User: The target is a bleomycin resistance protein from Bacteroidota: MSQTIIPIFRIFDYPKAVEFYVNWLGFTIAWEHRFGENSPVYLEITKGDLKLHLSEHHSDATPGSKVLIDYPELESFHKELIAKNYHYMKPGFNEAFWGAWVVNVIDPFGNRLEFFQRIEKPVTP

The starting nanobody, numbered sequentially, is: QVQLVESGGGLVQAGGSLRLSCTASGYDFNVIGMAWYRQAPGKERELVAAITFPGGTDYADSVKGRFTISRDNTKNTVSLQMDSLKPEDTAVYYCNAAVLSKKTYKLGEFWGQGTQVTVSS

Folding the sequences together gives this model.
């Protein structure tokens, strides 16, 4: 695939972002940068083929953005999230009316991630 | 492999303006952010303004509202518009670039040689 999208999410607190994205959701930090010790951070996080950027810099992104994420084996991922017992939420594993399983999470800054897996119908002979 | 070249410094009266410019050149890297620092004699180098490659900006409290960091229409070039200059803004101004190696995916930082800004009362 030669074309990709990298969403940029606005964050306001690096430790809270690490707790949510890395420790709970299981992303890995690919790289991060600050211009000074107390300066805003900019970082790239990855999980499998997923790539996101998180920024504390003014104007890199508007808080409250949302992404939909096509996520295989979503039920297994959901069980992992519940088992980790993240203090601030316990997301559901729900069937959406448009024909997908969904898991919705909201980070501490109002950014939203909807993980989904389409429910495939059996082929009828 | 990355070189930073500053320009635009000089002598100016208090209340005046200057525009600094910095260009990063080289190969095999992506710039993820650029910044201006300054250092007055006998003081520690301090961050003045920064801009990320998506365009987010940050400023030191002492320059907020007077200085504007921007990118021009070409990549890897950053400018610092300095208005309402005060004698306490006198310093050597250094350009800094944070870069990501295309080959190793490692961060590096590079510095310009500095340009003198002198604000007379």
């Amino acid at each position: 695939m030669s074309q990709t999208i990298i969403p940029i999410f606005r964050i306001f607190d690096y430790p809270k972002a690490v707790e949510f994205y890395v420790n709970w959701l299981g992303f890995t930090i690919a790289w991060e940068h600050r211009f000074g010790e107390n300066s805003p951070v900019y970082l790239e996080i990855t999980k499998g083929d997923l790539k996101l950027h998180l920024s504390e810099h003014h104007s890199d992104a508007t808080p409250g953005s949302k992404v939909l994420i096509d996520y295989p084996e979503l039920e297994s991922f959901h069980k992992e999230l519940i088992a980790k017992n993240y203090h601030y939420m316990k997301p559901g594993f729900n069937e959406a009316f448009w024909g997908a399983w969904v898991v919705n999470v909201i980070d501490p800054f109002g950014n939203r991630l909807e993980f989904f897996q389409r429910i495939e119908k059996p082929v009828t002979p | 492999q990355v070189q930073l070249v500053e320009s635009g410094g000089g002598l100016v009266q208090a209340g005046g303006s200057l525009r600094l410019s910095c260009t990063a050149s080289g190969y095999d890297f992506n710039v993820i952010g650029m910044a201006w620092y300054r250092q007055a004699p006998g003081k520690e180098r301090e961050l003045v303004a920064a801009i990320t490659f998506p365009g987010g900006t940050d400023y030191a409290d002492s320059v907020k509202g007077r200085f504007t960091i921007s990118r021009d229409n070409t990549k890897n070039t950053v400018s610092l518009q300095m208005d309402s200059l005060k004698p306490e803004d006198t310093a050597v101004y250094y350009c800094n670039a944070a870069v990501l190696s295309k080959k190793t995916y490692k961060l590096g930082e590079f510095w310009g040689q500095g340009t003198q800004v002198t604000v007379s009362s």

Where do they meet?

Model: The nanobody covers the target's W31, H33 and F35, with CDR2 reaching Y42, H57 and D60, and CDR3 reaching E44. All structures and binding outcomes here are computed predictions, not measurements.

User: Can you tell me whether A35V, G56F and E109Y damage the interface?

Model: Yes, predicted binding suffers greatly. Originally, A35 touches target F35, while G56's backbone and E109 hydrogen-bond to target D60 and H33. The variant has no reliable pose, leaving the cause open.

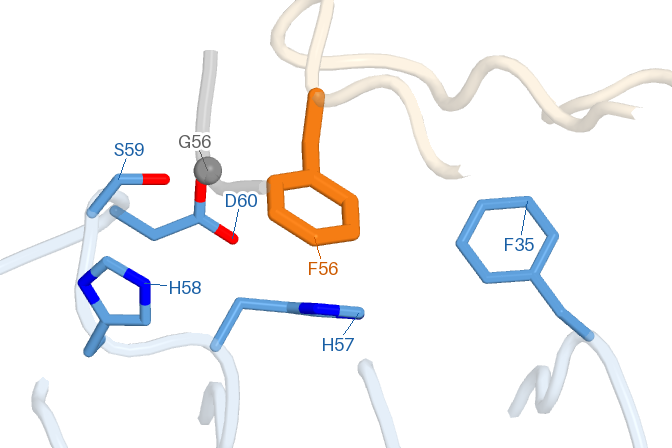
G56F near target H57, S59 and D60, with the old side chain gray, the new orange and target residues blue. These views use one predicted model apiece and draw its polar contacts as dashes; only those that persist from model to model count as bonds in the text.

User: Would G56N, L107S and E109Y make a stronger or weaker binder?

Model: Far weaker, by prediction, with no trustworthy pose. L107 and E109 both lie against target H33, so replacing both may undermine that patch.

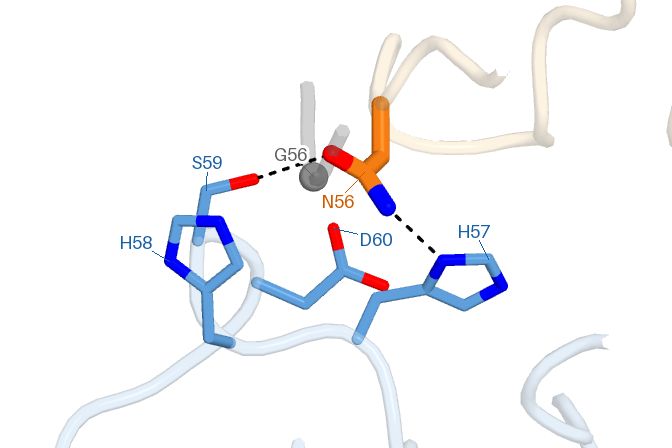
G56N near target H57, S59 and D60.

User: Is the G33R, Y105H, L107I variant a poorer binder than the current lead?

Model: Yes, far poorer in the model, and its placement is uncertain. G33 grazes target F35, where arginine may not fit, but the contacts of Y105 with target W31 and E44 are also at stake.

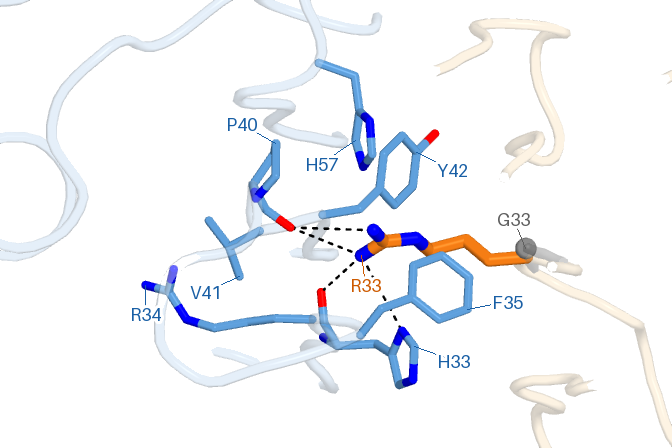
G33R near target H33, F35 and Y42.

User: Weaker or stronger: P54Q with Y105A?

Model: Predicted weaker. Q54 keeps proline's contacts with target I8 and Y42 but loses D60. Alanine gives up tyrosine's hydrogen bond to target E44 and only brushes W31.

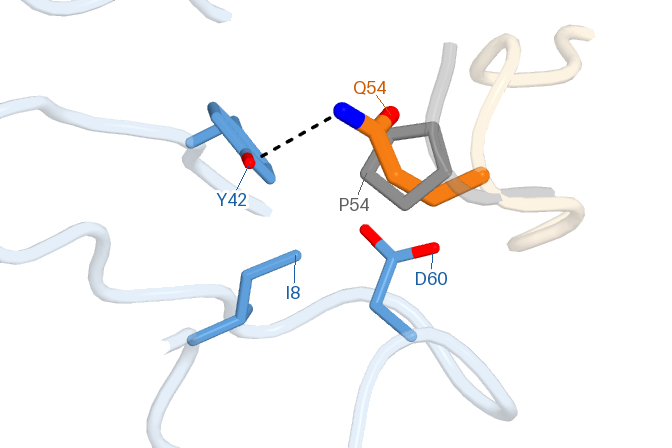
P54Q beside target I8, Y42 and D60.

User: Do I32F and A98R harm the interface?

Model: Yes, binding likely suffers badly, and no dependable pose emerges. Both original residues touch target H33, I32 also W31, so larger side chains may crowd these rings.

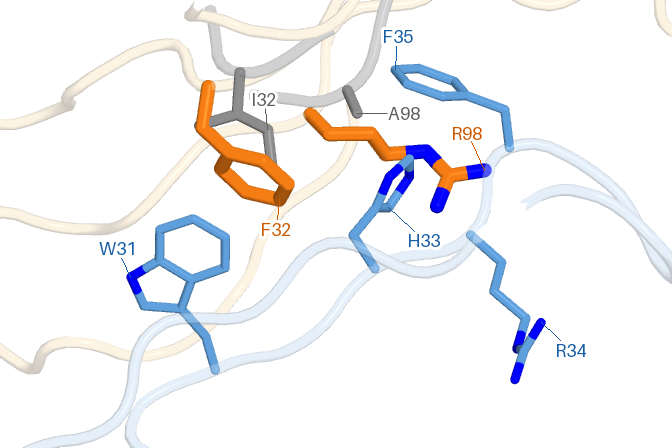
I32F and A98R near target W31, H33 and F35.

User: How would you rate T52N with P54L?

Model: Predicted stronger, making it the current lead. In CDR2, N52 retains threonine's hydrogen bond to target D60, and L54 touches Y42 and D60 but leaves I8. The backbone of binder T57 gains a hydrogen bond to target H57, while G56 and D58 each lose one. These trades don't clearly explain the gain.

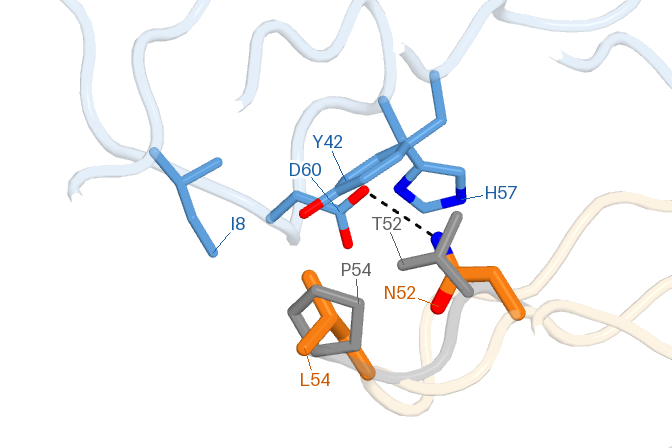
P54L and T52N beside target Y42, H57 and D60.

User: Is the N52W, Y105R, L107K variant a poorer binder?

Model: No, it is predicted to be better and becomes the current lead. W52 trades the bond to target D60 for packing against H33, F35, Y42 and H57, plus a hydrogen bond to H57. A large ring plausibly suits these aromatic neighbors.

In CDR3, R105 exchanges tyrosine's packing and hydrogen bond for a salt bridge with target E44, despite the nearby positive K51. K107 keeps leucine's contact with target H33 and adds hydrogen bonds to H33 and the E32 backbone. Any of the three could contribute.

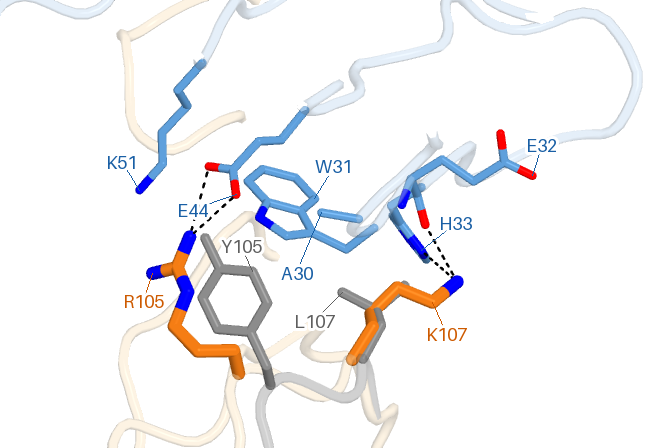
Y105R and L107K beside target E32, H33, E44 and K51.

User: Weaker or stronger: N30D, G56N and T104D?

Model: Stronger in the model, so all three carry forward. Glycine only grazes target S59, whereas N56 rests on H57 and hydrogen-bonds to S59 and D60. Positions 30 and 104 make no lasting contact, suggesting N56 matters most. Its earlier poor showing came with different partner substitutions and a different lead.

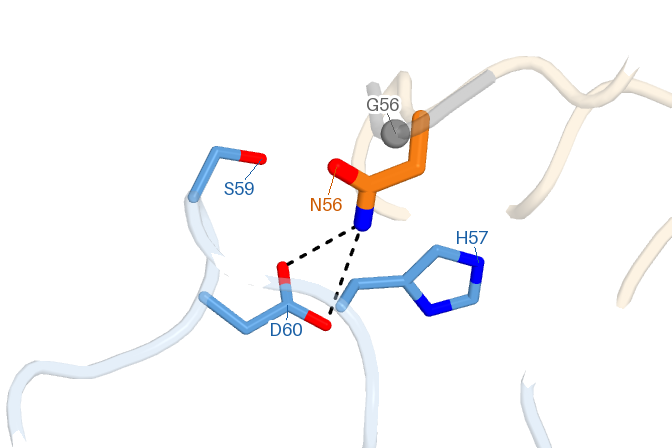
G56N beside target H57, S59 and D60.

User: Do N56I and K107P damage the interface?

Model: Yes, severely by prediction, leaving no credible pose. Neither new side chain can make the hydrogen bonds that N56 forms with target S59 and D60, or K107 with H33.

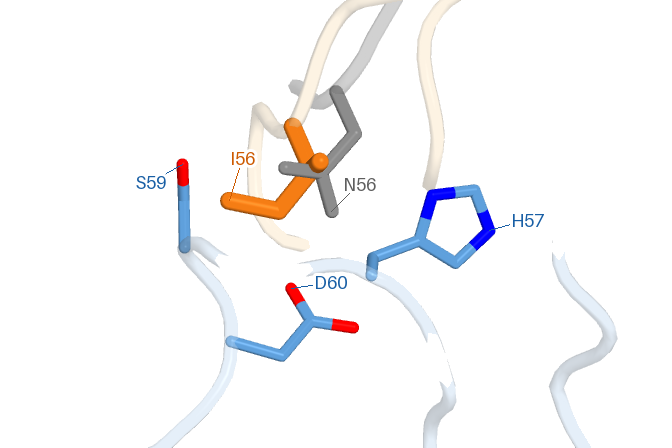
N56I near target H57, S59 and D60.

User: Would F53R, D58L and L100V strengthen or weaken binding?

Model: Likely weaken it. R53 loses phenylalanine's packing on target Y42, and L58 loses aspartate's on P40, though V100 still touches W31. Framework residue Y37 also stops packing against target F35.

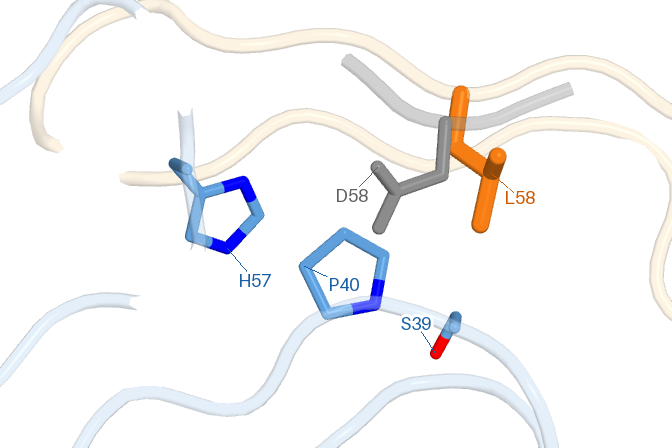
D58L beside target S39, P40 and H57.

User: Is N56W with A98Y poorer than the current lead?

Model: Yes, predicted poorer. W56 touches target F35, P40 and H57 but forfeits the hydrogen bonds to S59 and D60. Y98 reaches the same rings as alanine, while binder Y37 and L47 lose their packing on target F35, perhaps displaced by the bulk.

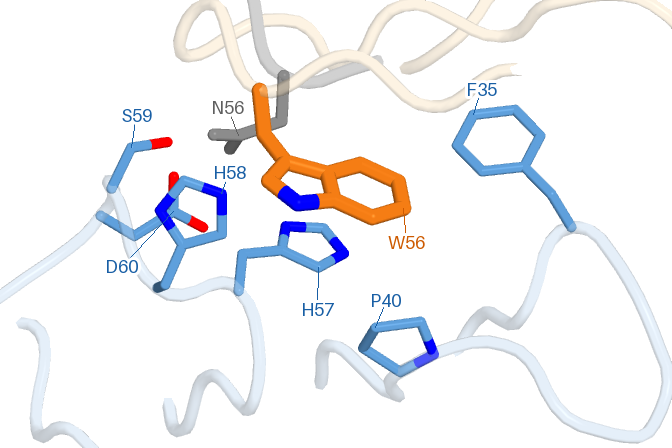
N56W beside target F35, P40, S59 and D60.

User: Weaker or stronger: G33Y, A50R and D58V?

Model: Predicted far weaker, without a reliable pose. G33 and A50 sit by target F35 and may lack room to grow, and valine replaces D58 at target P40.

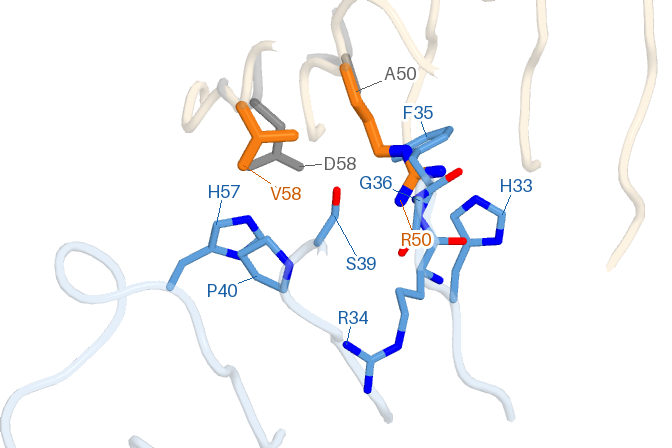
D58V and A50R near target F35 and P40, overlaid on the earlier design's pose.

User: Do G33A, F53L and E109Q hurt binding?

Model: Yes, heavily in the model. A33 packs against target F35 and Q109 keeps H33, but binder A98 loses F35. L53 no longer holds target Y42, suggesting that the aromatic ring at 53 matters.

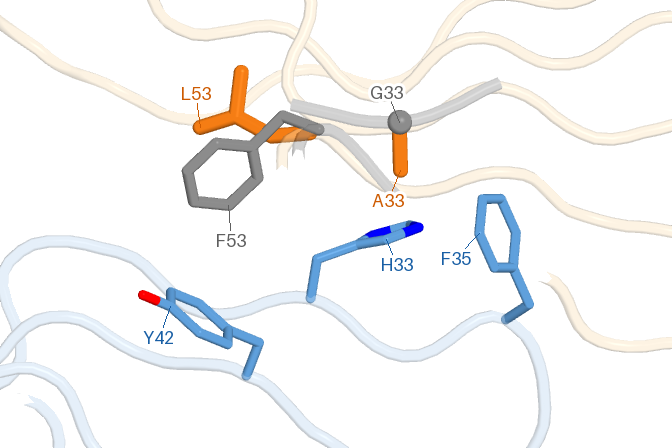
G33A and F53L near target H33, F35 and Y42.

User: What would you expect from G33F, D58I and A98P?

Model: Far weaker predicted binding. F33 reaches target W31, H33, F35 and Y42, but binder I32 and W52 lose target H33, so the new ring may displace useful packing. I58 shifts from target P40 to F35 and H57, and P98 loses F35.

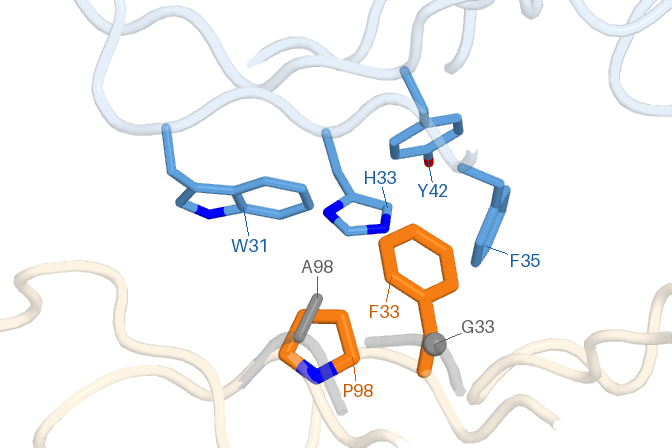
G33F and A98P beside target W31, H33, F35 and Y42.

User: Is the I32V, A35P, D58M variant a poorer binder?

Model: Yes, far poorer by prediction. The shorter V32 loses target W31 and H33. P35 retains target F35 and M58 adds F35 and S39, but W52's hydrogen bond to target H57 disappears.

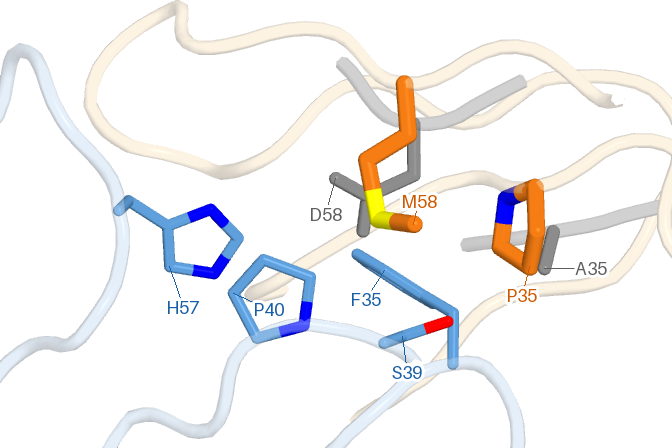
D58M and A35P beside target F35, S39 and P40.

User: Weaker or stronger: G33S, N56Q and L100I?

Model: Predicted far weaker. S33 gains a hydrogen bond to target H33 and I100 keeps W31. However, the longer Q56 bonds to target S59 without D60, and binder Y37 loses both its packing and its hydrogen bond with target F35.

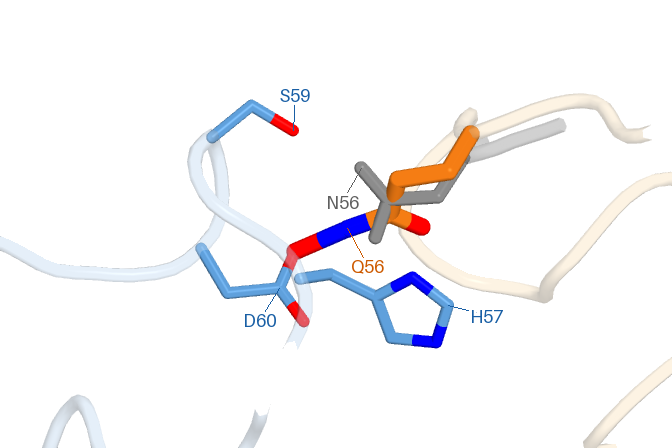
N56Q beside target H57, S59 and D60.

User: Do W52T and N56G damage the interface?

Model: Yes, binding likely suffers greatly. Both restore starting residues. Of tryptophan's partners, T52 keeps only target H57, and G56 merely skims S59 and D60. This supports the joint value of W52 and N56.

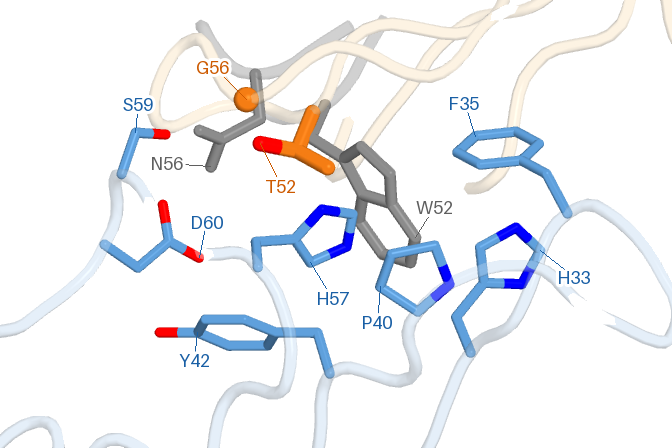
W52T and N56G beside target F35, Y42, H57 and D60.

User: Would A35P, L54G and R105Y give a stronger or weaker binder?

Model: Far weaker in the model, with no dependable pose. Glycine removes the side chain touching target Y42, tyrosine cannot form the salt bridge to E44, and proline may distort the binder's strand.

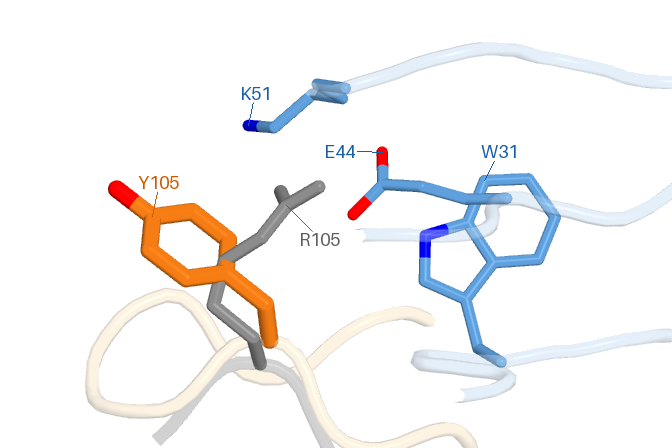
R105Y near target W31, E44 and K51, overlaid on the earlier design's pose.

User: Which design is best overall?

Model: The one carrying N30D, T52W, P54L, G56N, T104D, Y105R and L107K, predicted to bind far better than the start, with a confidently modelled interface: QVQLVESGGGLVQAGGSLRLSCTASGYDFDVIGMAWYRQAPGKERELVAAIWFLGNTDYADSVKGRFTISRDNTKNTVSLQMDSLKPEDTAVYYCNAAVLSKKDRKKGEFWGQGTQVTVSS

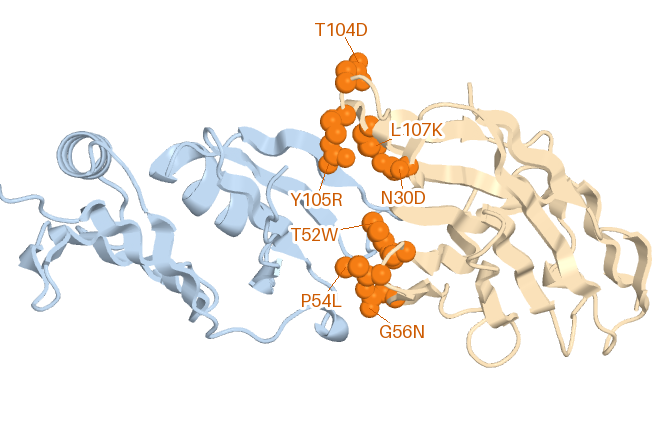
The final complex, with the target pale blue, the binder pale orange and side chains differing from the start as orange spheres.

User: What does this target want from a binder?

Model: The predictions favor close packing on its exposed rings, edged by polar contacts. In CDR2, that means a large aromatic at 52 among target H33, F35, Y42 and H57, with F53 and L54 against Y42, and a short amide at 56 bonding to S59 and D60. In CDR3, they favor arginine at 105 for target E44 and lysine at 107 for E32 and H33. Binder I32 and L100 cover target W31, while Y37, L47 and small alanines at 35, 50 and 98 surround target F35.

They disfavor enlarging G33, adding bulk or proline around target F35, making D58 hydrophobic, and losing N56's hydrogen bonds. Since substitutions always come in groups, each single-position preference remains an inference.